# Side-chain choices in a minibinder against LptA

The target was the lipopolysaccharide export system protein LptA from Gammaproteobacteria.

Target sequence: MHVRLLLIVLMSLSAPLSHALQSDANQPIKIESDKAERNDKKGTTVYEGSVVIRQGTIKIRADKVIVYSERNKVDRIVCIGKPAHYQQQPKPEDGLVLASGDTIEYHLAADRIDLLKNASLEQNGTTITGEKIHYDLKAEVVKASSGDNPKQRIQMVIPPSNQKEGN

Starting binder sequence: LKELEFTPSSPFGLYIRIMKEMARNLRRIARAFEVVDEYLKKQEGGGGITLKKPTIIFPPKPDD

Predicted structure:
């Protein structure tokens, strides 16, 4: 029996709880767009037009995704939209993890994520929004900020179902 | 306030867990993009290449 046959059977025979107990990392990665353009001199690949990236429950939607590479290694991914969206469901019993921003940047060497403009993070209704949300993996810190726009506020929403159990 | 900061020990460590997992997932997707880039470089003699309506699929690792 081939591993590919087992994967096809699981995908075609999936119960209502598809991918139960399977991690997203073990699923195929699918990348779709209207256009993709590689420029070897600039070290960029641009995916443009209704860009969708999937792996299991992970889904990224953007108008444009720019992949920057240096010496054949990706060093930065930039997702651009109105806003760009990231979603995942790590546990079947929880709501979707949702992240968004007009720009979502991942800097591989710095291990930093930036959600820039109209930034939002949410799970189970527990939400934070701001002009910018930054994550520094090495420092293990998330920062939300209003930036320089005095009309942009940092907002947190904590629904009643989440107030009892953690603070 | 111009800035709120969250750490793993705070009552809202949720945001740390979300972003940490997102970073892990984006790094894995970046490896897939590297494979696409290598493929695209082999398909033409340099400069650049344009694909119309691409659909690109990466199967899971066969040894896992």
């Amino acid at each position: 029996m081939h591993v590919r046959l087992l994967l096809i059977v699981l995908m075609s025979l999936s119960a209502p709880l598809s991918h139960a107990l399977q991690s997203d990392a073990n699923q195929p990665i699918k990348i779709e767009s209207d256009k993709a353009e590689r420029n070897d001199k600039k070290g960029t690949t641009v995916y443009e037009g209704s860009v969708v990236i999937r792996q299991g429950t992970i889904k990224i939607r953007a108008d444009k995704v720019i992949v920057y590479s240096e010496r054949n290694k990706v060093d930065r991914i930039v997702c651009i939209g109105k806003p760009a969206h990231y979603q995942q469901q790590p546990k079947p019993e929880d709501g979707l993890v949702l992240a968004s921003g007009d720009t979502i940047e991942y800097h591989l060497a710095a291990d930093r994520i930036d959600l820039l403009k109209n930034a939002s993070l949410e799970q189970n209704g527990t939400t934070i929004t701001g002009e910018k949300i930054h994550y520094d993996l090495k420092a293990e810190v998330v920062k939300a900020s209003s930036g320089d726009n005095p009309k942009q506020r940092i907002q947190m929403v904590i629904p009643p179902s989440n107030q009892k159990e953690g603070n | 306030l111009k800035e709120l900061e969250f750490t793993p020990s705070s009552p809202f460590g949720l945001y740390i867990r979300i972003m940490k997992e997102m970073a892990r997932n984006l790094r894995r997707i970046a490896r897939a993009f590297e494979v696409v880039d290598e493929y695209l470089k082999k398909q033409e003699g340099g400069g650049g290449i344009t694909l119309k309506k691409p659909t690109i699929i990466f199967p899971p690792k066969p040894d896992d």

All structures and outcomes were computed predictions, and nothing was measured in the laboratory.

## The helix and the N-terminal loop

Per the model, the binder mutations L14E/E34D probably did not alter affinity for the target. E14 lost the leucine's packing against target T126 and only grazed Q123. Further along the helix, the shorter D34 lost target K73 but still packed against V74 and hydrogen-bonded to its backbone. The starting binder remained the parent sequence, which was replaced only when a mutant ranked higher.

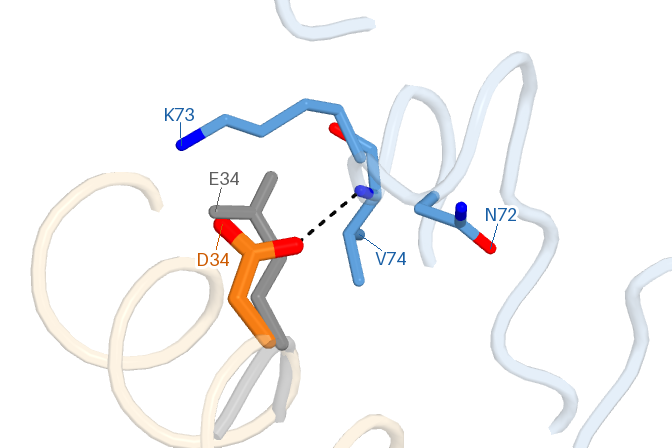
Binder mutation E34D is shown with the old side chain gray, the new one orange and target N72, K73 and V74 blue. Only one of the repeated predictions is pictured each time, with dashes for its possible hydrogen bonds; the discussion ignores those that don't recur across predictions.

Incorporating R28D was predicted to leave affinity unchanged. The helix arginine had packed against target A25 and Q55 and hydrogen-bonded to the latter. Aspartate only brushed them, so these contacts appeared dispensable.

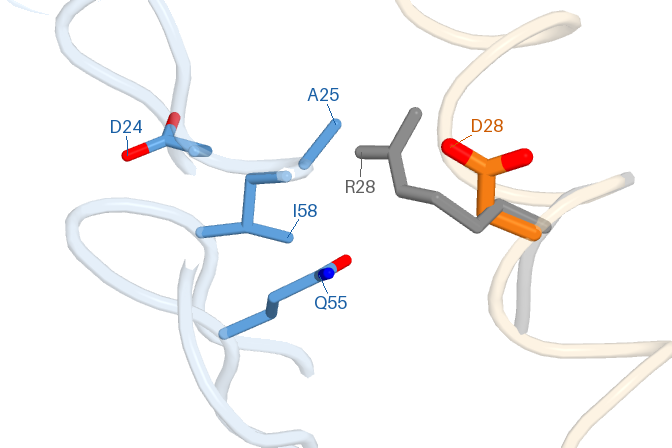
R28D is shown with target D24, A25, Q55 and I58.

The A23F mutant matched the parent sequence in predicted affinity. Alanine had touched only target I113, while the ring also reached Y106, D111, Y135 and L137. One helical turn away, binder R27 rearranged at target Y106 and lost its hydrogen bond to the L108 backbone, possibly offsetting the added packing.

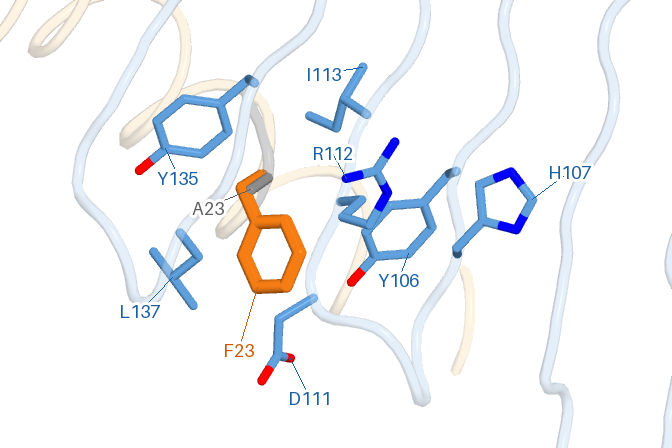
A23F is shown with target Y106, D111, I113, Y135 and L137.

According to the model, K2D/M22L probably had no effect on affinity. Loop position 2 kept its backbone hydrogen bond to target S146, a bond that needs no particular side chain. In the helix, the branched L22 retained target Y86 and I113 but lost the longer methionine's contact with A99.

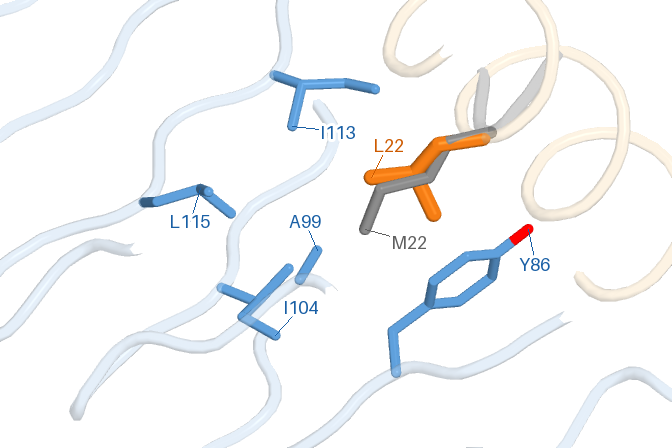
M22L is shown with target Y86, A99 and I113.

Introducing K2Y/N25V was not expected to change affinity. Y2 preserved the backbone pairing with target S146. Valine could not form the asparagine's hydrogen bonds to target Y86 and Q88, but it packed against I58 and Y86, perhaps in compensation.

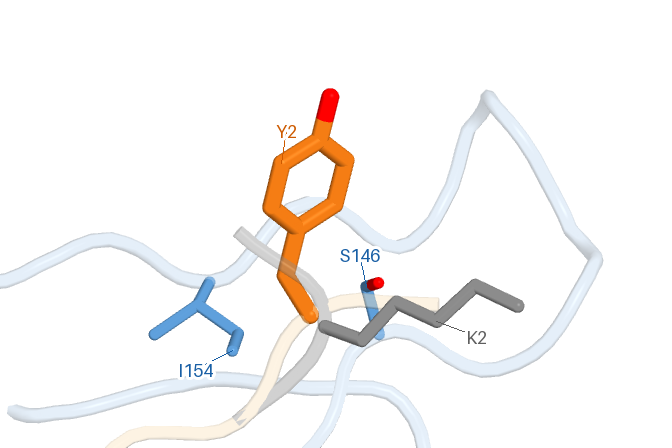
K2Y is shown with target S146 and I154.

## The terminal strands and their neighbors

In predicted affinity, E3L/P60L stood level with the parent sequence. In the first strand, L3 replaced a salt bridge to target K143 with packing, which the lysine's hydrocarbon stem allows. In the C-terminal loop, P60 had rested against target N26, Q27 and P28, whereas leucine kept only Q27.

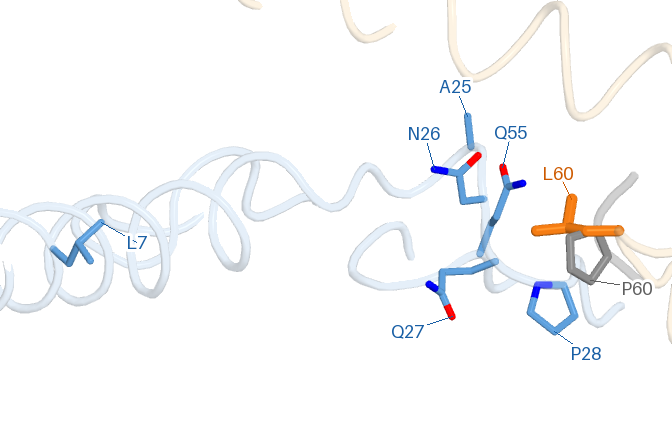
P60L is shown with target N26, Q27 and P28.

Per the model, L1F probably left affinity as it was. Both side chains merely skimmed target S146 and I154, so the larger ring apparently had little surface to cover at this end of the binder.

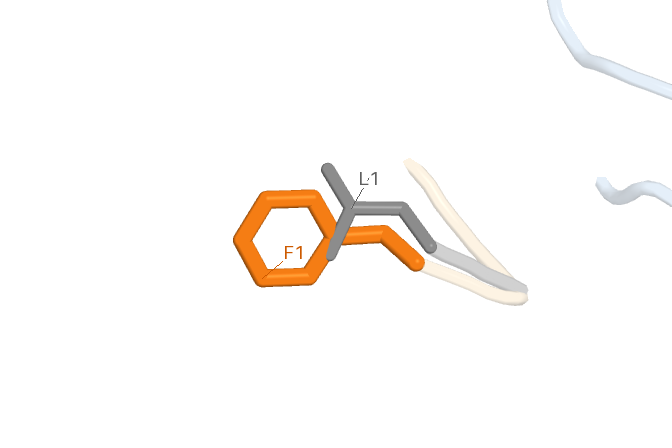
L1F is shown with no target residue near enough to draw.

Incorporating E3V/N25D was predicted not to alter affinity. Like leucine, V3 packed against target K143 without a salt bridge. On the helix, D25 kept its contact with target I58 and its hydrogen bond to Y86, but lost the bond to Q88.

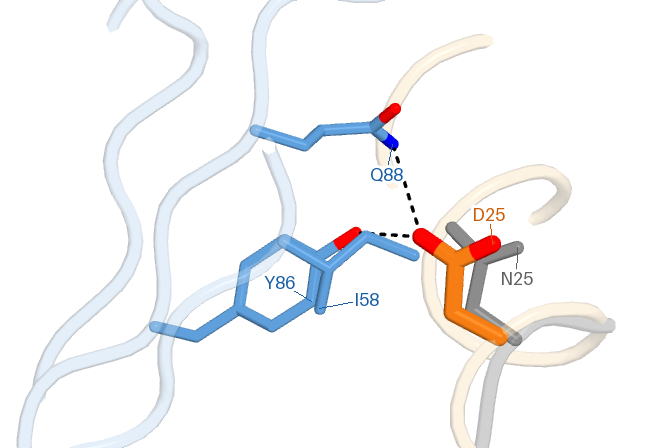
N25D is shown with target I58, Y86 and Q88.

The F6R mutant equaled the parent sequence in computed affinity. F6 had packed among target I128, V142 and M156 and paired with the V142 backbone. Arginine, poorly suited to this nonpolar patch, made no stable contact, and binder K2 and L4 also lost their backbone pairing. The contacts did not explain why so much disruption was tolerated.

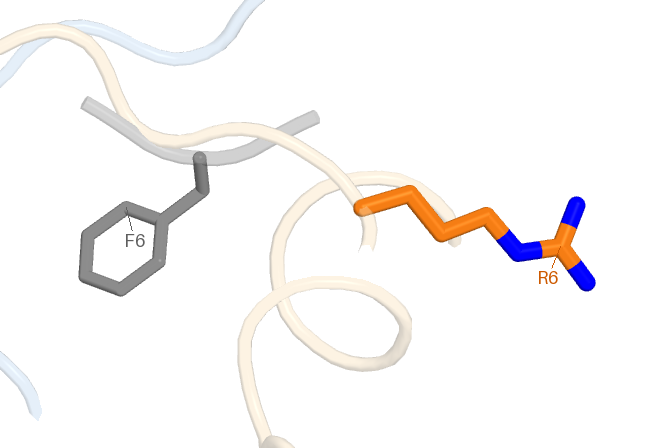
F6R is shown with the old binder overlaid on the new pose and no target residue near enough to draw.

The model indicated that F58L probably boosted affinity for the target. Both residues paired the third strand with the backbone of target I29, but only phenylalanine also packed against it. No new contact explained the gain, although the smaller side chain may have fitted more easily. F58L was carried into the parent sequence.

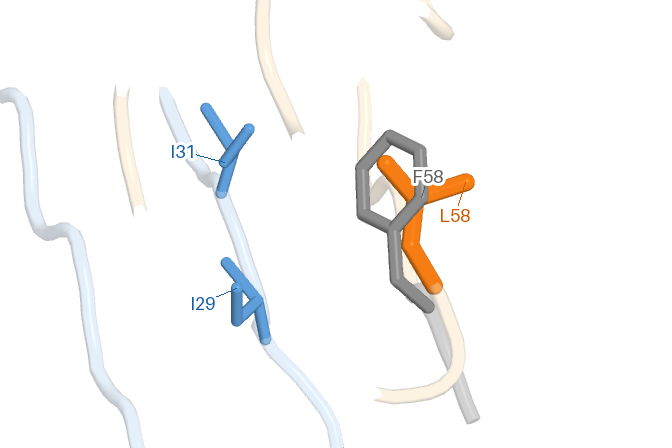
F58L is shown with target I29 and I31.

## The first strand and the middle of the helix

Adding L4A/K20R was expected to leave affinity unchanged. A4 kept the backbone bond to target A144 but was too short to reach I154 and M156, and binder E3 lost its hold on target K143. R20 exchanged packing against target L137 for a salt bridge to E140, so losses and gains may have canceled.

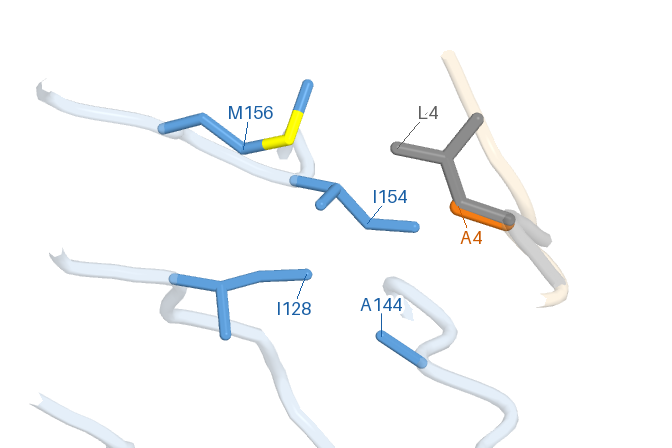
L4A is shown with target I128, A144, I154 and M156.

The helix mutant K20Y/R27W tied with the parent sequence in predicted affinity. Y20 lay against target L137, as lysine had. W27 packed against target Y106 without the arginine's hydrogen bonds or its salt bridge to D111, suggesting that those polar links were not essential.

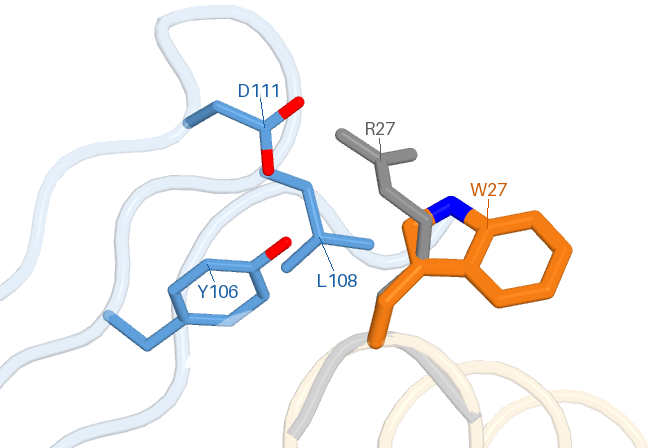
R27W is shown with target Y106, L108 and D111.

Per the model, F6V/L26F probably did not alter affinity. V6 kept the backbone bond to target V142 but gave up the ring's packing. F26 extended the leucine's contacts with target Y106 and I113 to include I60, I77, C79, Y86 and I104. This largely nonpolar pocket accommodated a ring, though any benefit could not be separated from the change at position 6.

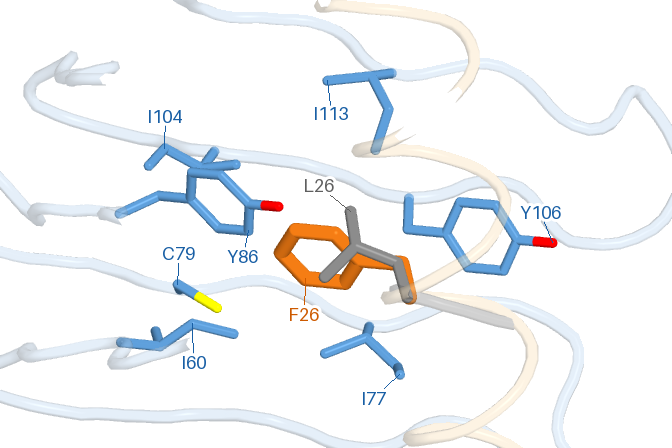
L26F is shown with target I60, I77, C79, Y86, I104, Y106 and I113.

## The helix and the third strand

Incorporating I16V/I56F was predicted to boost affinity. On the helix, V16 stayed against target V142 and touched E140 in place of V141. F56 kept the strand's backbone bond to target I31 and added packing against I31 and Y47. An aromatic ring plausibly suited that surface, but neither mutation was tested alone. Both joined the parent sequence.

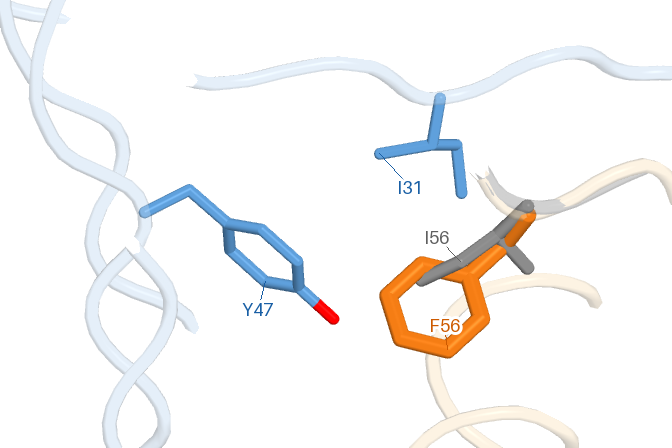
I56F is shown with target I31 and Y47.

The K41E mutant matched this new parent sequence in modeled affinity. Near the end of the helix, lysine had hydrogen-bonded to target N72 while sitting close to the similarly charged R38. Glutamate formed a salt bridge with target R38 but lost the N72 bond and approached D40, apparently exchanging one repulsion for another.

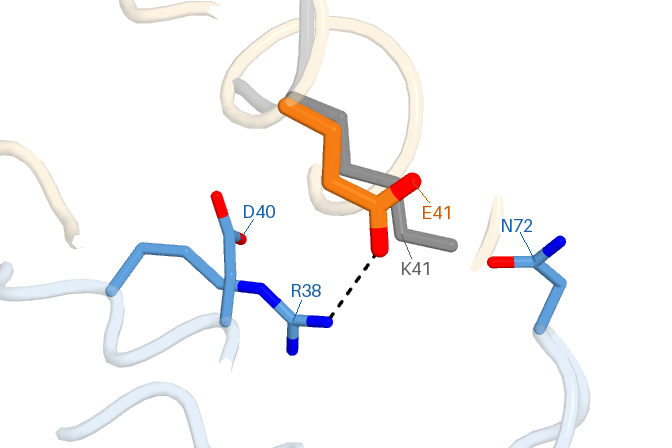
K41E is shown with target R38, D40 and N72.

According to the model, M22L/K41Q probably made no difference to affinity. L22 again held target Y86 and I113 while losing A99. Neutral Q41 kept the hydrogen bond to target N72 and removed the like-charge pairing with R38, which thus seemed a minor liability.

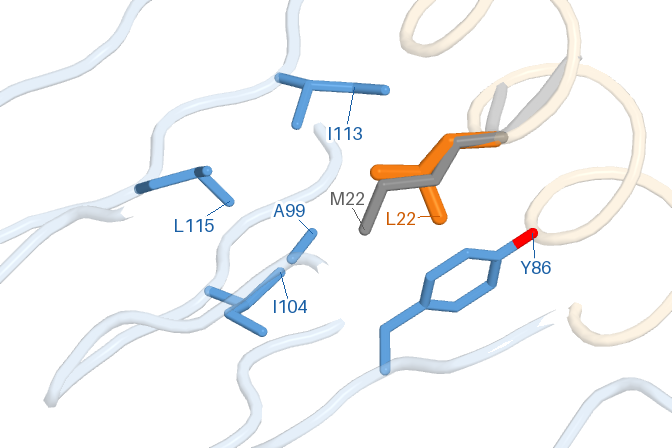
M22L is shown with target Y86, A99, I104, I113 and L115.

## The third strand and the loops

Introducing T55R/K61Q was predicted to raise affinity. R55 kept the threonine's packing against target E32, without a salt bridge, while binder I57 took over the contact with target K30. In the following loop, Q61 packed against target I29, whereas lysine had lacked a stable partner. Binder P54 gained a backbone bond to target S33, although binder F56 lost target Y47. The pair may have seated the strand better, and both mutations were carried forward.

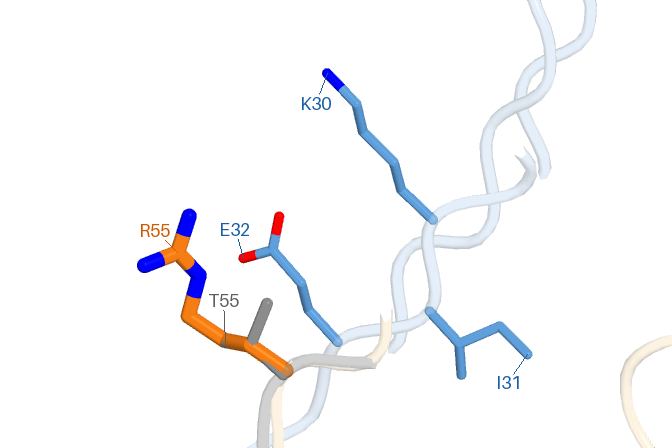
T55R is shown with target K30, I31 and E32.

The L58D mutant underperformed the parent sequence in predicted affinity. Aspartate kept the backbone bond to target I29 and even packed against it, but binder F56 and Q61 lost their packing against target I31 and I29, respectively. A charge beside these isoleucines probably unsettled the neighboring contacts. L58 was retained.

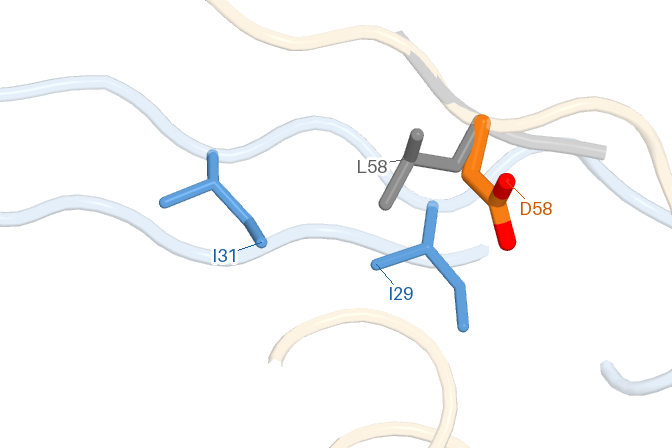
L58D is shown with target I29 and I31.

Per the model, P8K probably did not change affinity. Lysine kept the loop's contact with target E140 and added a salt bridge to it. Such pairs often yield little because water competes for both charges, and the mutation was not kept.

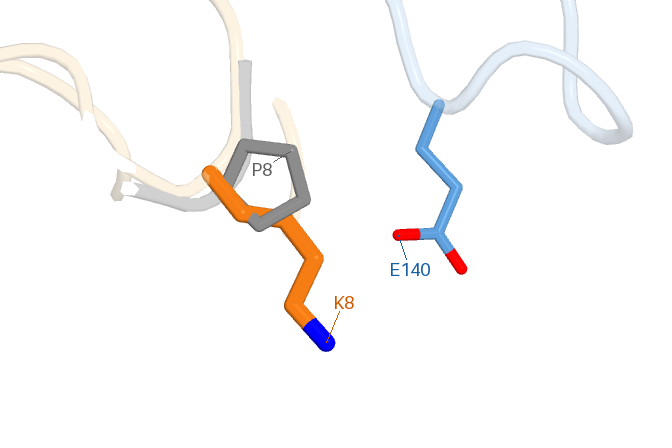
P8K is shown with target E140.

## The whole interface

The best design combined I16V/T55R/I56F/F58L/K61Q. It ranked far above the starting binder, and its interface was predicted with confidence.

Final binder sequence: LKELEFTPSSPFGLYVRIMKEMARNLRRIARAFEVVDEYLKKQEGGGGITLKKPRFILPPQPDD

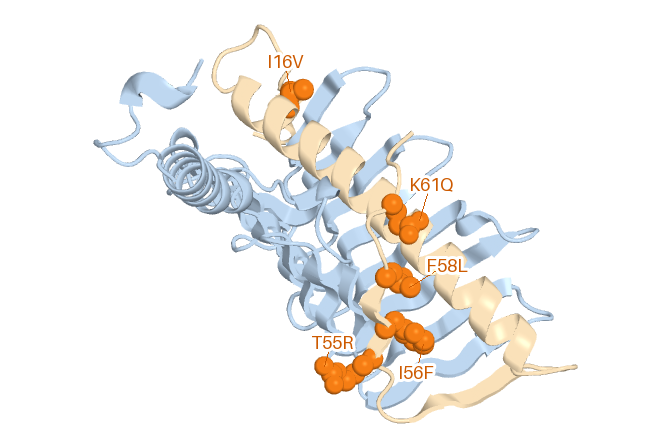
The final complex is shown with the target pale blue, the binder pale orange and the side chains that differ from the start as orange spheres.

The predictions favored a binder that laid a nonpolar helix face against LptA and paired its strands with the target backbone. Binder Y15, I18, M19, M22, L26, I29 and F33 supplied aromatic and other hydrophobic packing, while D37 and K53 formed salt bridges with target R38 and D34. Most of these positions were never varied, so their roles rested on the modeled structure alone. Binder positions 4, 6, 49, 51, 56 and 58 provided the strand pairing.

Every predicted gain involved the third strand, alongside target I29 to E32. The clearest preference was for a medium-sized aliphatic side chain at binder position 58, where leucine outranked both phenylalanine and aspartate. Aromatic F56 together with V16 was also favored, as was long, basic R55 together with neutral Q61. The first strand tolerated varied side chains, while extra bulk on the helix and new salt bridges brought no evident benefit. The change to avoid was a negative charge at binder position 58, beside target I29 and I31.